# Mutating a minibinder against riboflavin synthase

The starting design is a 73-residue, three-helix minibinder that rests against riboflavin synthase mainly through its second and third helices.

Target sequence: MFTGIVEEIGTVETLAEVAGGWSLTVQATTVLEHTRLGDSLAINGACLTVTNLTDHSFTVGLSPETLRRTNLGDLKPGDGVNLERSLALNGRLGGHFVQGHIDGTGVVRAFHPEGDSLWVAVAAPAALLRYIVPKGYIAVDGTSLTVVDVLDDAFTFMLVAYTQQHITLPRKSIGSRVNLEVDMLSKYVEKFMHEGNYGNRQR

Starting design: SEEEIKKIAKEVEELIKEIRKKLKELGGSDEPGRELLEMYAELFREYRGNEDILKTIKKDLTKFLEIVEEKQQ

Co-folded model of the target and the binder:
Amino acid sequence: MFTGIVEEIGTVETLAEVAGGWSLTVQATTVLEHTRLGDSLAINGACLTVTNLTDHSFTVGLSPETLRRTNLGDLKPGDGVNLERSLALNGRLGGHFVQGHIDGTGVVRAFHPEGDSLWVAVAAPAALLRYIVPKGYIAVDGTSLTVVDVLDDAFTFMLVAYTQQHITLPRKSIGSRVNLEVDMLSKYVEKFMHEGNYGNRQR
Amino acid sequence: SEEEIKKIAKEVEELIKEIRKKLKELGGSDEPGRELLEMYAELFREYRGNEDILKTIKKDLTKFLEIVEEKQQ
């Protein structure tokens, strides 16, 4: 379980094919503290298991399906990635409940500065947009964000100056893929309300 | 405080029991509702000593109970 509060931007060292899969090695500092083999880390919001550690890096294994279904397949050496350690038993829930299970990808559509803040629009598949509501939560590359508007094929949110400095999203080009995890409460409530024949008019 | 944690934990237990009962009354077509409840039950077991997380679990389950009650009507 994660919170969607990015702790550090790591740097991709290698992404290489290995026997039966792929190996991703990331340079980091903060998230290595108290991290052990077999621990879970979120990388751009994807929950992955640590298989190797050094004083300044960690390694995870990736399936071919994970590479296709997430933006992790887009990574090159030198790229930044958002990192979060799993929520400690005595940890704080600074964002919302984030499983680290990517539901799909969106595409950066636009950036619009407003003072020190940054408006962002992300194009998303209809299959995900049905779970995205104004003032609800979403995780974008593992960052917990509050949705502002939902459009026919996109959603919007605002990044305050502090968040902009601590996540990769403002540095991405228009057209870049971002990992999306919809809020688990929103996803299951939508399915629950549409099971059987009862309508949603009173939500 | 340890006392406040115990109070919230008891409230969460009662919410889980009430929601589970009401989902059974709705019948087997409520599989998504049962799955959601079990996810929160797992979170409760893992984080039952954490006041901040318990408050969020309680808030979410309270909203879910309202939705379940609305569907019963």
């Amino acid at each position: 379980m994660f919170t969607g509060i990015v702790e550090e931007i790591g740097t991709v060292e290698t992404l290489a094919e290995v026997a039966g899969g792929w190996s991703l090695t990331v340079q980091a500092t903060t998230v290595l503290e108290h991290t052990r083999l077999g621990d879970s880390l979120a990388i751009n919001g994807a929950c992955l298991t640590v298989t190797n550690l050094t004083d300044h890096s960690f390694t995870v294994g990736l399936s071919p399906e994970t590479l296709r279904r997430t933006n992790l397949g887009d990574l090159k050496p030198g790229d930044g990635v958002n990192l979060e350690r799993s929520l400690a038993l005595n940890g704080r829930l600074g964002g919302h409940f984030v499983q680290g299970h990517i539901d799909g990808t969106g595409v950066v559509r636009a950036f619009h500065p407003e003072g020190d803040s940054l408006w962002v629009a992300v194009a998303a598949p209809a299959a995900l947009l049905r779970y995205i509501v104004p003032k609800g939560y979403i995780a974008v590359d593992g960052t917990s964000l509050t949705v502002v508007d939902v459009l026919d094929d996109a959603f919007t949110f605002m990044l305050v100056a502090y968040t902009q400095q601590h996540i990769t999203l403002p540095r991405k080009s228009i057209g870049s893929r971002v990992n999306l995890e919809v809020d688990m409460l929103s996803k299951y409530v939508e399915k629950f309300m549409h099971e059987g024949n009862y309508g949603n008019r009173q939500r | 405080s340890e006392e406040e944690i115990k109070k919230i934990a008891k409230e969460v237990e009662e919410l889980i029991k009430e929601i589970r009962k009401k989902l059974k009354e709705l019948g087997g077509s409520d599989e998504p509702g049962r799955e959601l409840l079990e996810m929160y039950a797992e979170l409760f077991r893992e984080y039952r000593g954490n006041e901040d997380i318990l408050k969020t679990i309680k808030k979410d389950l309270t909203k879910f109970l309202e939705i379940v009650e609305e569907k019963q009507q």

The binder covers two neighbouring surfaces. One is a target helix bearing M184, L185, Y188, V189, F192 and M193, where side chains from all three binder helices gather around F192. The other consists of target loops, including M1, L87, L89, L93 and F97, where the binder combines nonpolar packing with hydrogen bonds to the backbone. Throughout, M1 and residues numbered 87 or higher belong to the target, and all others to the binder.

All structures and binding effects described here are computed, not measured. Each mutant is made from and compared with the working design, meaning the best one so far.

## Mutant 1: Y47N/I67Y

Q: Y47, in helix 2, lies against target L87 and L89 and hydrogen-bonds to the L87 backbone. I67, in helix 3, touches V189, F192 and M193. Should I expect Y47N/I67Y to boost binding?

A: No, a steep decline is predicted. N47 makes no lasting target contact, and the bonds from N50 to the L89 backbone and D52 to the L93 backbone disappear. Y67 sits against L185 and V189. Losing the ring at 47 may loosen the grip on the target loop, but the two mutations' effects cannot be separated.

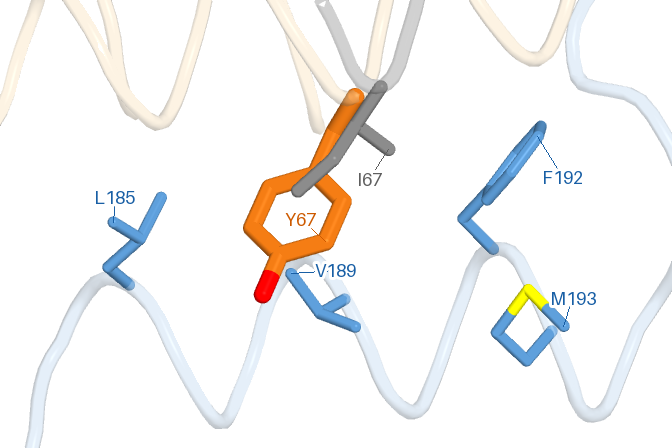
I67Y beside target L185, V189, F192 and M193, with the old side chain gray, the new one orange and target residues blue. Throughout, dashed lines are the polar contacts of just the one model drawn; the description keeps to bonds found in a majority of the models.

## Mutant 2: T56I

Q: T56, in helix 3, rests on target L93 and F97. How would T56I change the interaction?

A: It is predicted to weaken it. I56 keeps both partners, while nearby D52 loses its bond to the L93 backbone and gains a salt bridge with R92. Threonine's smaller size or its hydroxyl may suit this loop better than a purely nonpolar group.

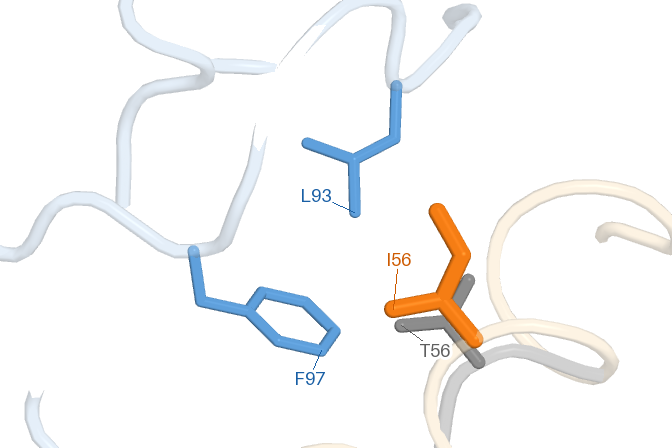
T56I beside target L93 and F97.

## Mutant 3: G33L

Q: G33, in helix 2, only grazes target F192. Would G33L likely compromise the binder's hold?

A: Yes, a looser hold is predicted. L33 reaches F192, but L23 and L26 of helix 1 lose contact with that ring. The added side chain probably takes up room that lets F192 settle among the binder's helices.

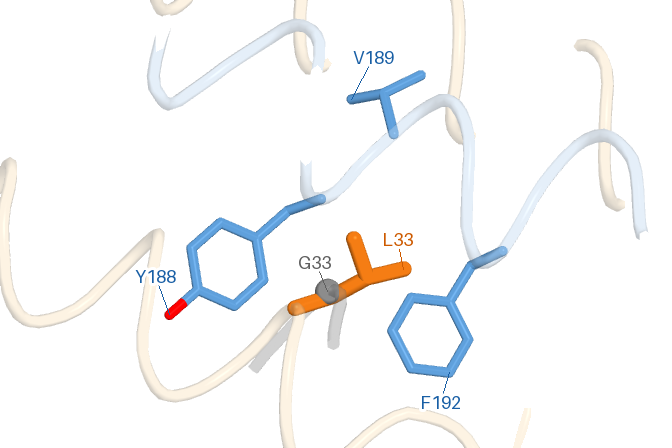
G33L with target Y188, V189 and F192.

## Mutant 4: L43Q

Q: L43, in helix 2, lies against target M1 and F97. L43Q: keep or toss, binding-wise?

A: Toss; predicted binding worsens. Q43 touches the same residues, but a polar amide is probably a poor match for methionine and phenylalanine. Farther away, D30 gains a hydrogen bond to Y188, while L23, L26 and P32 come off F192.

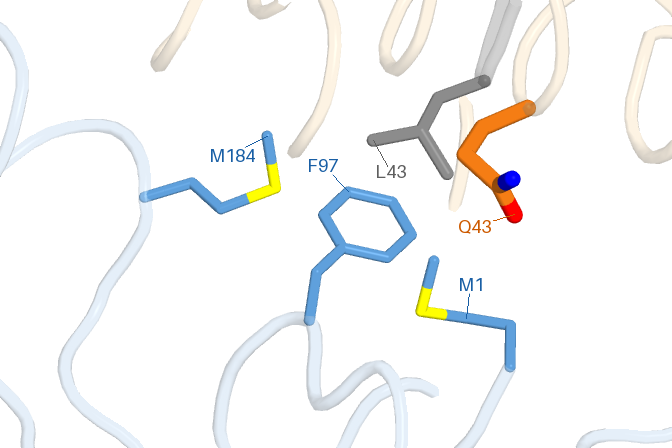
L43Q with target M1, F97 and M184.

## Mutant 5: S29I/K71V

Q: S29, in the loop before helix 2, brushes target E195. K71, in helix 3, lies on F192 and hydrogen-bonds to the F192 and E195 backbones. If the binder carried S29I/K71V, would binding get stronger?

A: No, it is expected to weaken instead. Both new side chains touch F192, but valine cannot replace lysine's hydrogen bonds, and E35 and M39 leave Y188. The lost bonds are a plausible cause, though neither mutation is tested alone.

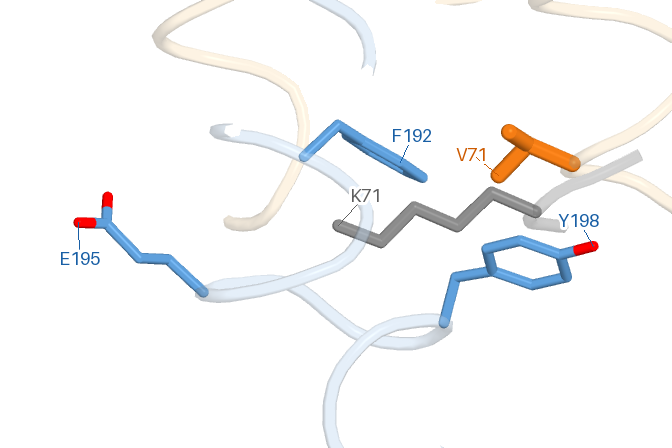
K71V near target F192, E195 and Y198.

## Mutant 6: L36Y

Q: L36, in helix 2, sits against target L185 and Y188. Should I expect L36Y to boost binding?

A: No, expect a decline. Y36 keeps both partners and K63 reaches L185, but E35 loses Y188, D60 loses L185 and F64 loses F192. The ring seems too bulky to fit without disturbing its neighbours.

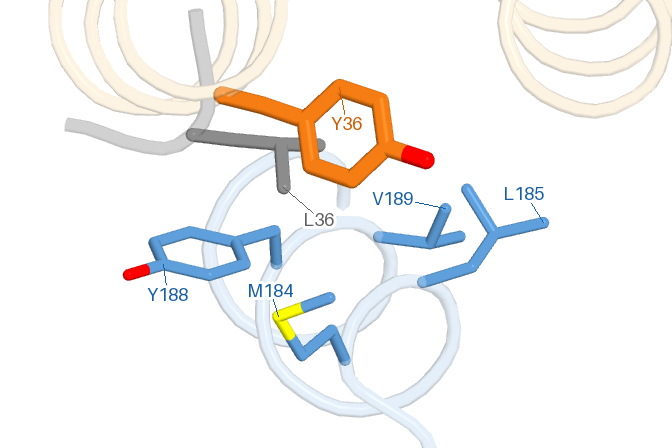
L36Y with target M184, L185, Y188 and V189.

## Mutant 7: E70Y

Q: E70, near the end of helix 3, has no consistent contact with the target. How would E70Y change the interaction?

A: It is predicted to change little. Y70 reaches target M193, but this contact at the rim apparently adds little. The working design keeps E70.

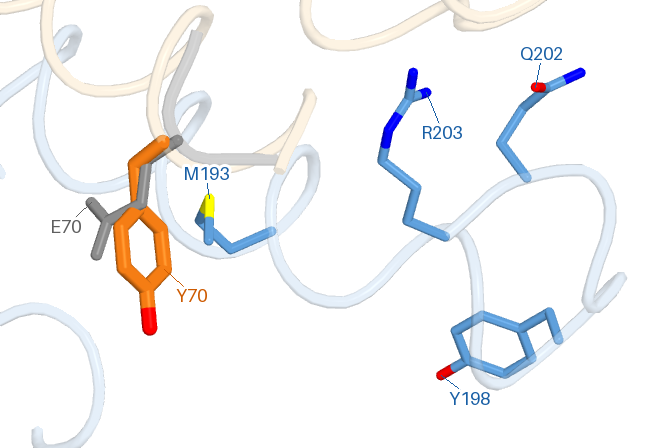
E70Y near target M193, Y198, Q202 and R203.

## Mutant 8: D60V

Q: D60, in helix 3, leans on target L185. Would D60V likely compromise the binder's hold?

A: Yes, the modelled hold weakens. Valine might seem a natural partner for leucine, yet V60 hardly reaches L185. Elsewhere, L23 and P32 lose F192 and the contacts around Y188 rearrange. Valine's branch next to the backbone may fit this helical site poorly.

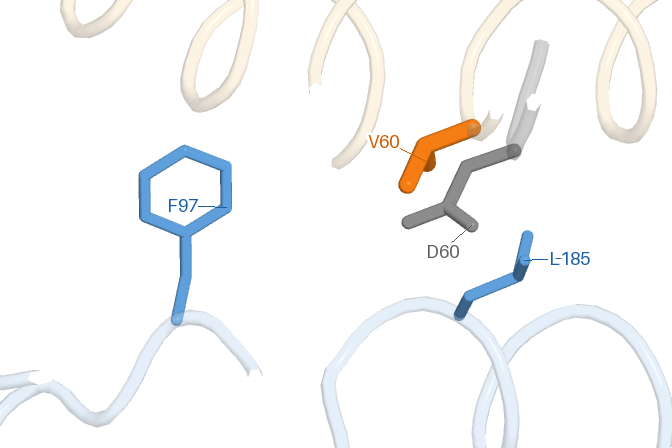
D60V with target F97 and L185.

## Mutant 9: I67A

Q: I67, in helix 3, presses against target V189, F192 and M193. I67A: keep or toss, binding-wise?

A: Keep; predicted binding improves, and this becomes the working design. A67 only skims those residues, while E70 now rests on M193. Less bulk may let helix 3 sit more comfortably against the target helix, and alanine also favors helical structure.

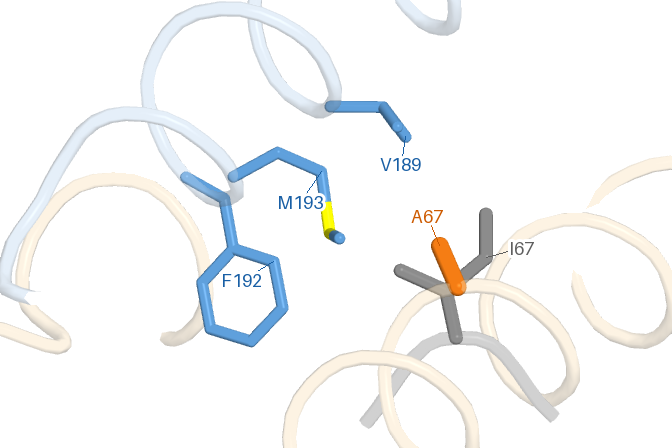
I67A beside target V189, F192 and M193.

## Mutant 10: G33A/T56V

Q: G33 just brushes target F192, and T56 rests on L93 and F97. If the binder carried G33A/T56V, would binding get stronger?

A: No, it is predicted to weaken greatly. A33 meets F192, but L26 and P32 lose that ring and E35 loses Y188. V56 keeps threonine's partners without its hydroxyl. Crowding at 33 and lost polarity at 56 could both contribute, echoing mutants 3 and 2.

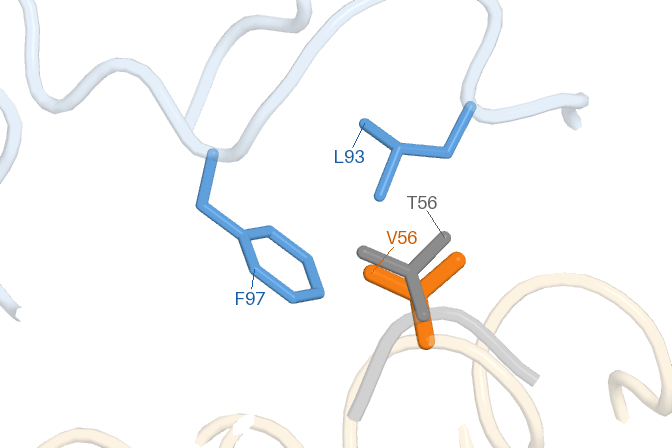
T56V beside target L93 and F97.

## Mutant 11: G33A/I53V

Q: G33 grazes target F192, while I53, in helix 3, contacts L87 and F97. Should I expect G33A/I53V to boost binding?

A: No, a decline is expected. A33 again meets F192 as P32 loses it. The shorter V53 trades L87 for L93, and D52 loses its bond to the L93 backbone. Both surfaces are disturbed, so either mutation could be responsible.

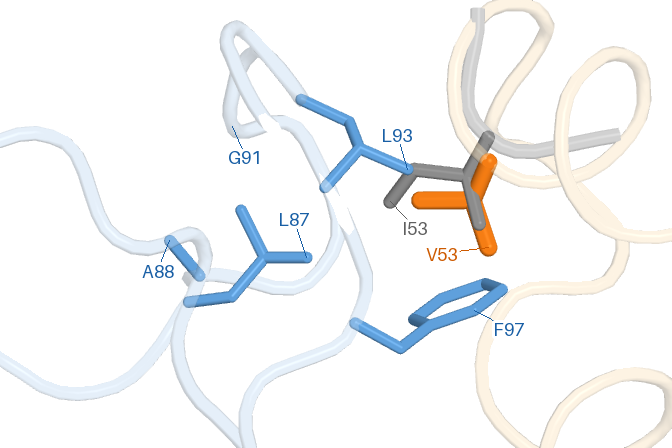
I53V with target L87, A88, G91, L93 and F97.

## Mutant 12: D30A/P32A

Q: At the start of helix 2, D30 touches target F192, and P32 touches K191, F192 and E195. How would D30A/P32A change the interaction?

A: It is predicted to strengthen it, and both mutations join I67A in the working design. Both alanines touch F192, and A32 also meets K191. The backbones of E31 and A32 now hydrogen-bond to E195, and E35 bonds to Y188. Unlike proline, alanine has a backbone NH to donate, and removing aspartate's charge may ease the approach of E195. Neither mutation can be credited alone.

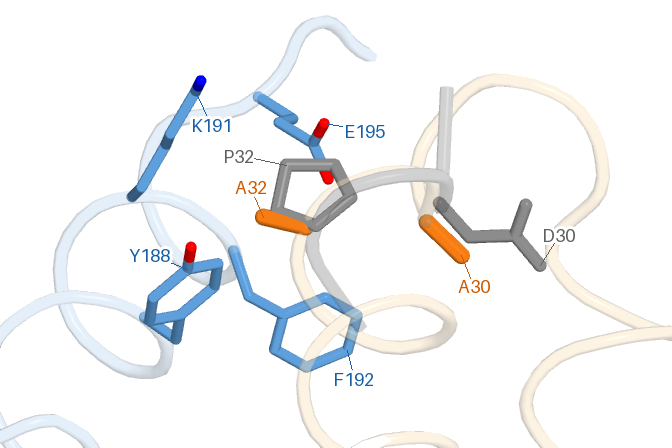
D30A/P32A with target Y188, K191, F192 and E195.

## Mutant 13: E31K

Q: E31, in helix 2, bonds to target E195 through its own backbone. Would E31K likely compromise the binder's hold?

A: Unlikely; the predicted hold stays about the same. K31 keeps the bond, though E35 loses its hydrogen bond to Y188. A backbone contact probably depends little on side-chain charge. E31 stays.

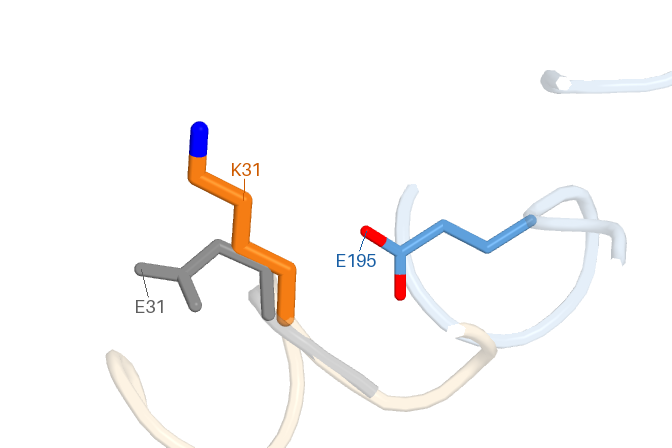
E31K beside target E195.

## Mutant 14: L36A/A67L

Q: L36 sits against target L185 and Y188, while A67 skims V189, F192 and M193. L36A/A67L: keep or toss, binding-wise?

A: Toss; computed binding worsens sharply. A36 retains Y188 but loses L185. L67 contacts V189, and E70 comes off M193. The pair may leave a gap at 36 while restoring crowding at 67, though their shares are unknown.

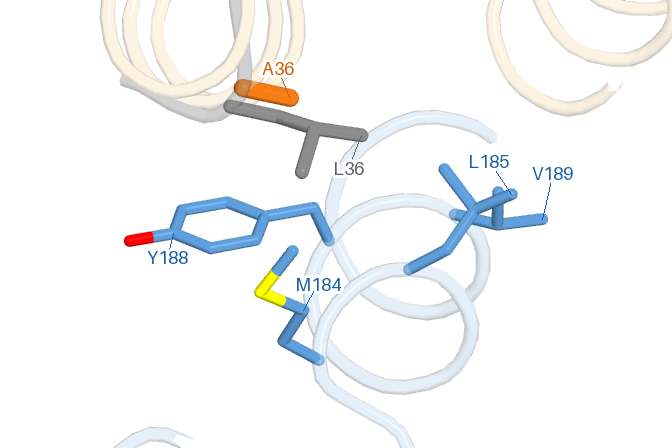
L36A with target M184, L185, Y188 and V189.

## Mutant 15: S29R

Q: Loop residue S29 now lightly brushes target F192, E195 and G196. If the binder carried S29R, would binding get stronger?

A: No, it is expected to stay about the same. R29 makes the same glancing contacts and no salt bridge with E195, perhaps because it remains mostly in solvent. S29 stays.

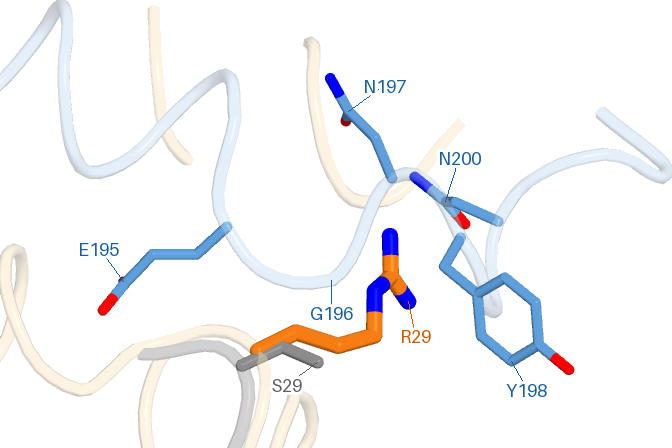
S29R near target E195, G196, N197, Y198 and N200.

## Mutant 16: G33A

Q: G33 lies just within reach of target F192 and E195. Should I expect G33A alone to boost binding?

A: No, expect a decline. A33 settles against F192, and F64 loses that ring. Together with G33L, this suggests that even a methyl group intrudes on the space F192 needs.

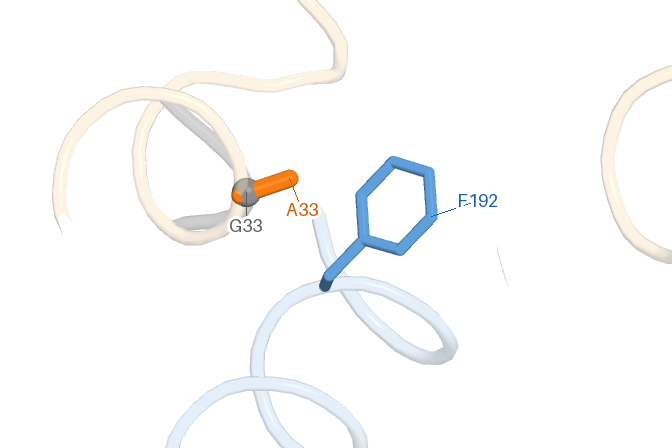
G33A beside target F192.

## Mutant 17: S29R/E31K

Q: S29 grazes target F192, E195 and G196, and the E31 backbone bonds to E195. How would S29R/E31K change the interaction?

A: Little change is predicted. Both positions keep their contacts, and E35 again loses its hydrogen bond to Y188. Extra positive charge near E195 appears to offer no net benefit, so the working design stands.

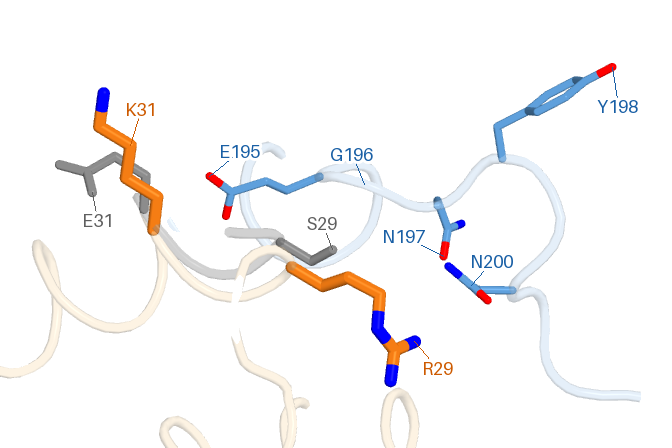
S29R/E31K near target E195, G196, N197, Y198 and N200.

## Mutant 18: L43I

Q: L43 still lies against target M1 and F97. Would L43I likely compromise the binder's hold?

A: Unlikely; the modelled hold is about the same. I43 keeps both partners. Set beside L43Q, this suggests that nonpolar character matters more here than branching. L43 stays.

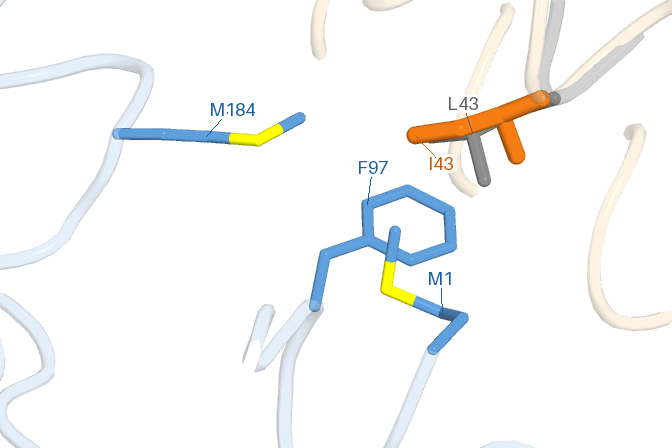
L43I with target M1, F97 and M184.

## The final design

The best design is mutant 12, which carries D30A/P32A/I67A. It is predicted to bind far better than the start, and its interface is modelled with confidence.

Final sequence: SEEEIKKIAKEVEELIKEIRKKLKELGGSAEAGRELLEMYAELFREYRGNEDILKTIKKDLTKFLEAVEEKQQ

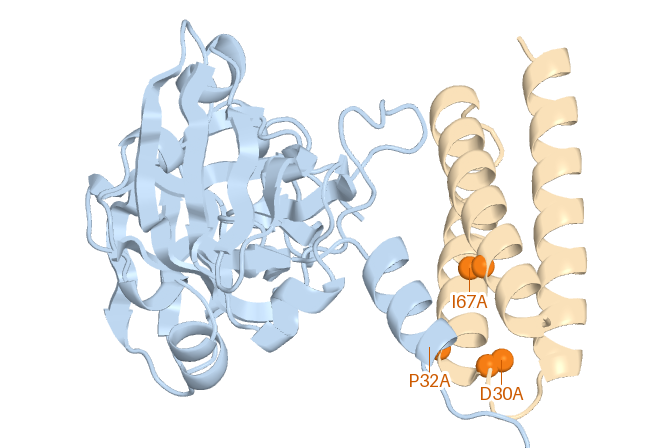
The final complex, with the target pale blue, the binder pale orange and the D30A/P32A/I67A side chains as orange spheres.

## What this target wants

Along the target helix, the predictions favor a largely nonpolar cradle with room for F192, lined by binder L23, L26, F64 and V68. They favor glycine at 33, alanine at 67 and a medium-sized nonpolar residue, leucine, at 36 against L185 and Y188. Alanines at 30 and 32 are favored as a pair, with the start of helix 2 offering its backbone to E195.

At the target loops, they favor leucine or isoleucine at 43 and threonine at 56, both against F97. Y47, I53 and the backbone bonds made by N50 and D52 appear worth preserving, as does K71 at the far end, although none is changed alone.

Positions 29, 31 and 70 tolerate the substitutions tried, without gain. The predictions argue against a side chain at 33, bulk at 67, tyrosine at 36, a polar amide at 43, and branched nonpolar replacements for T56 or D60.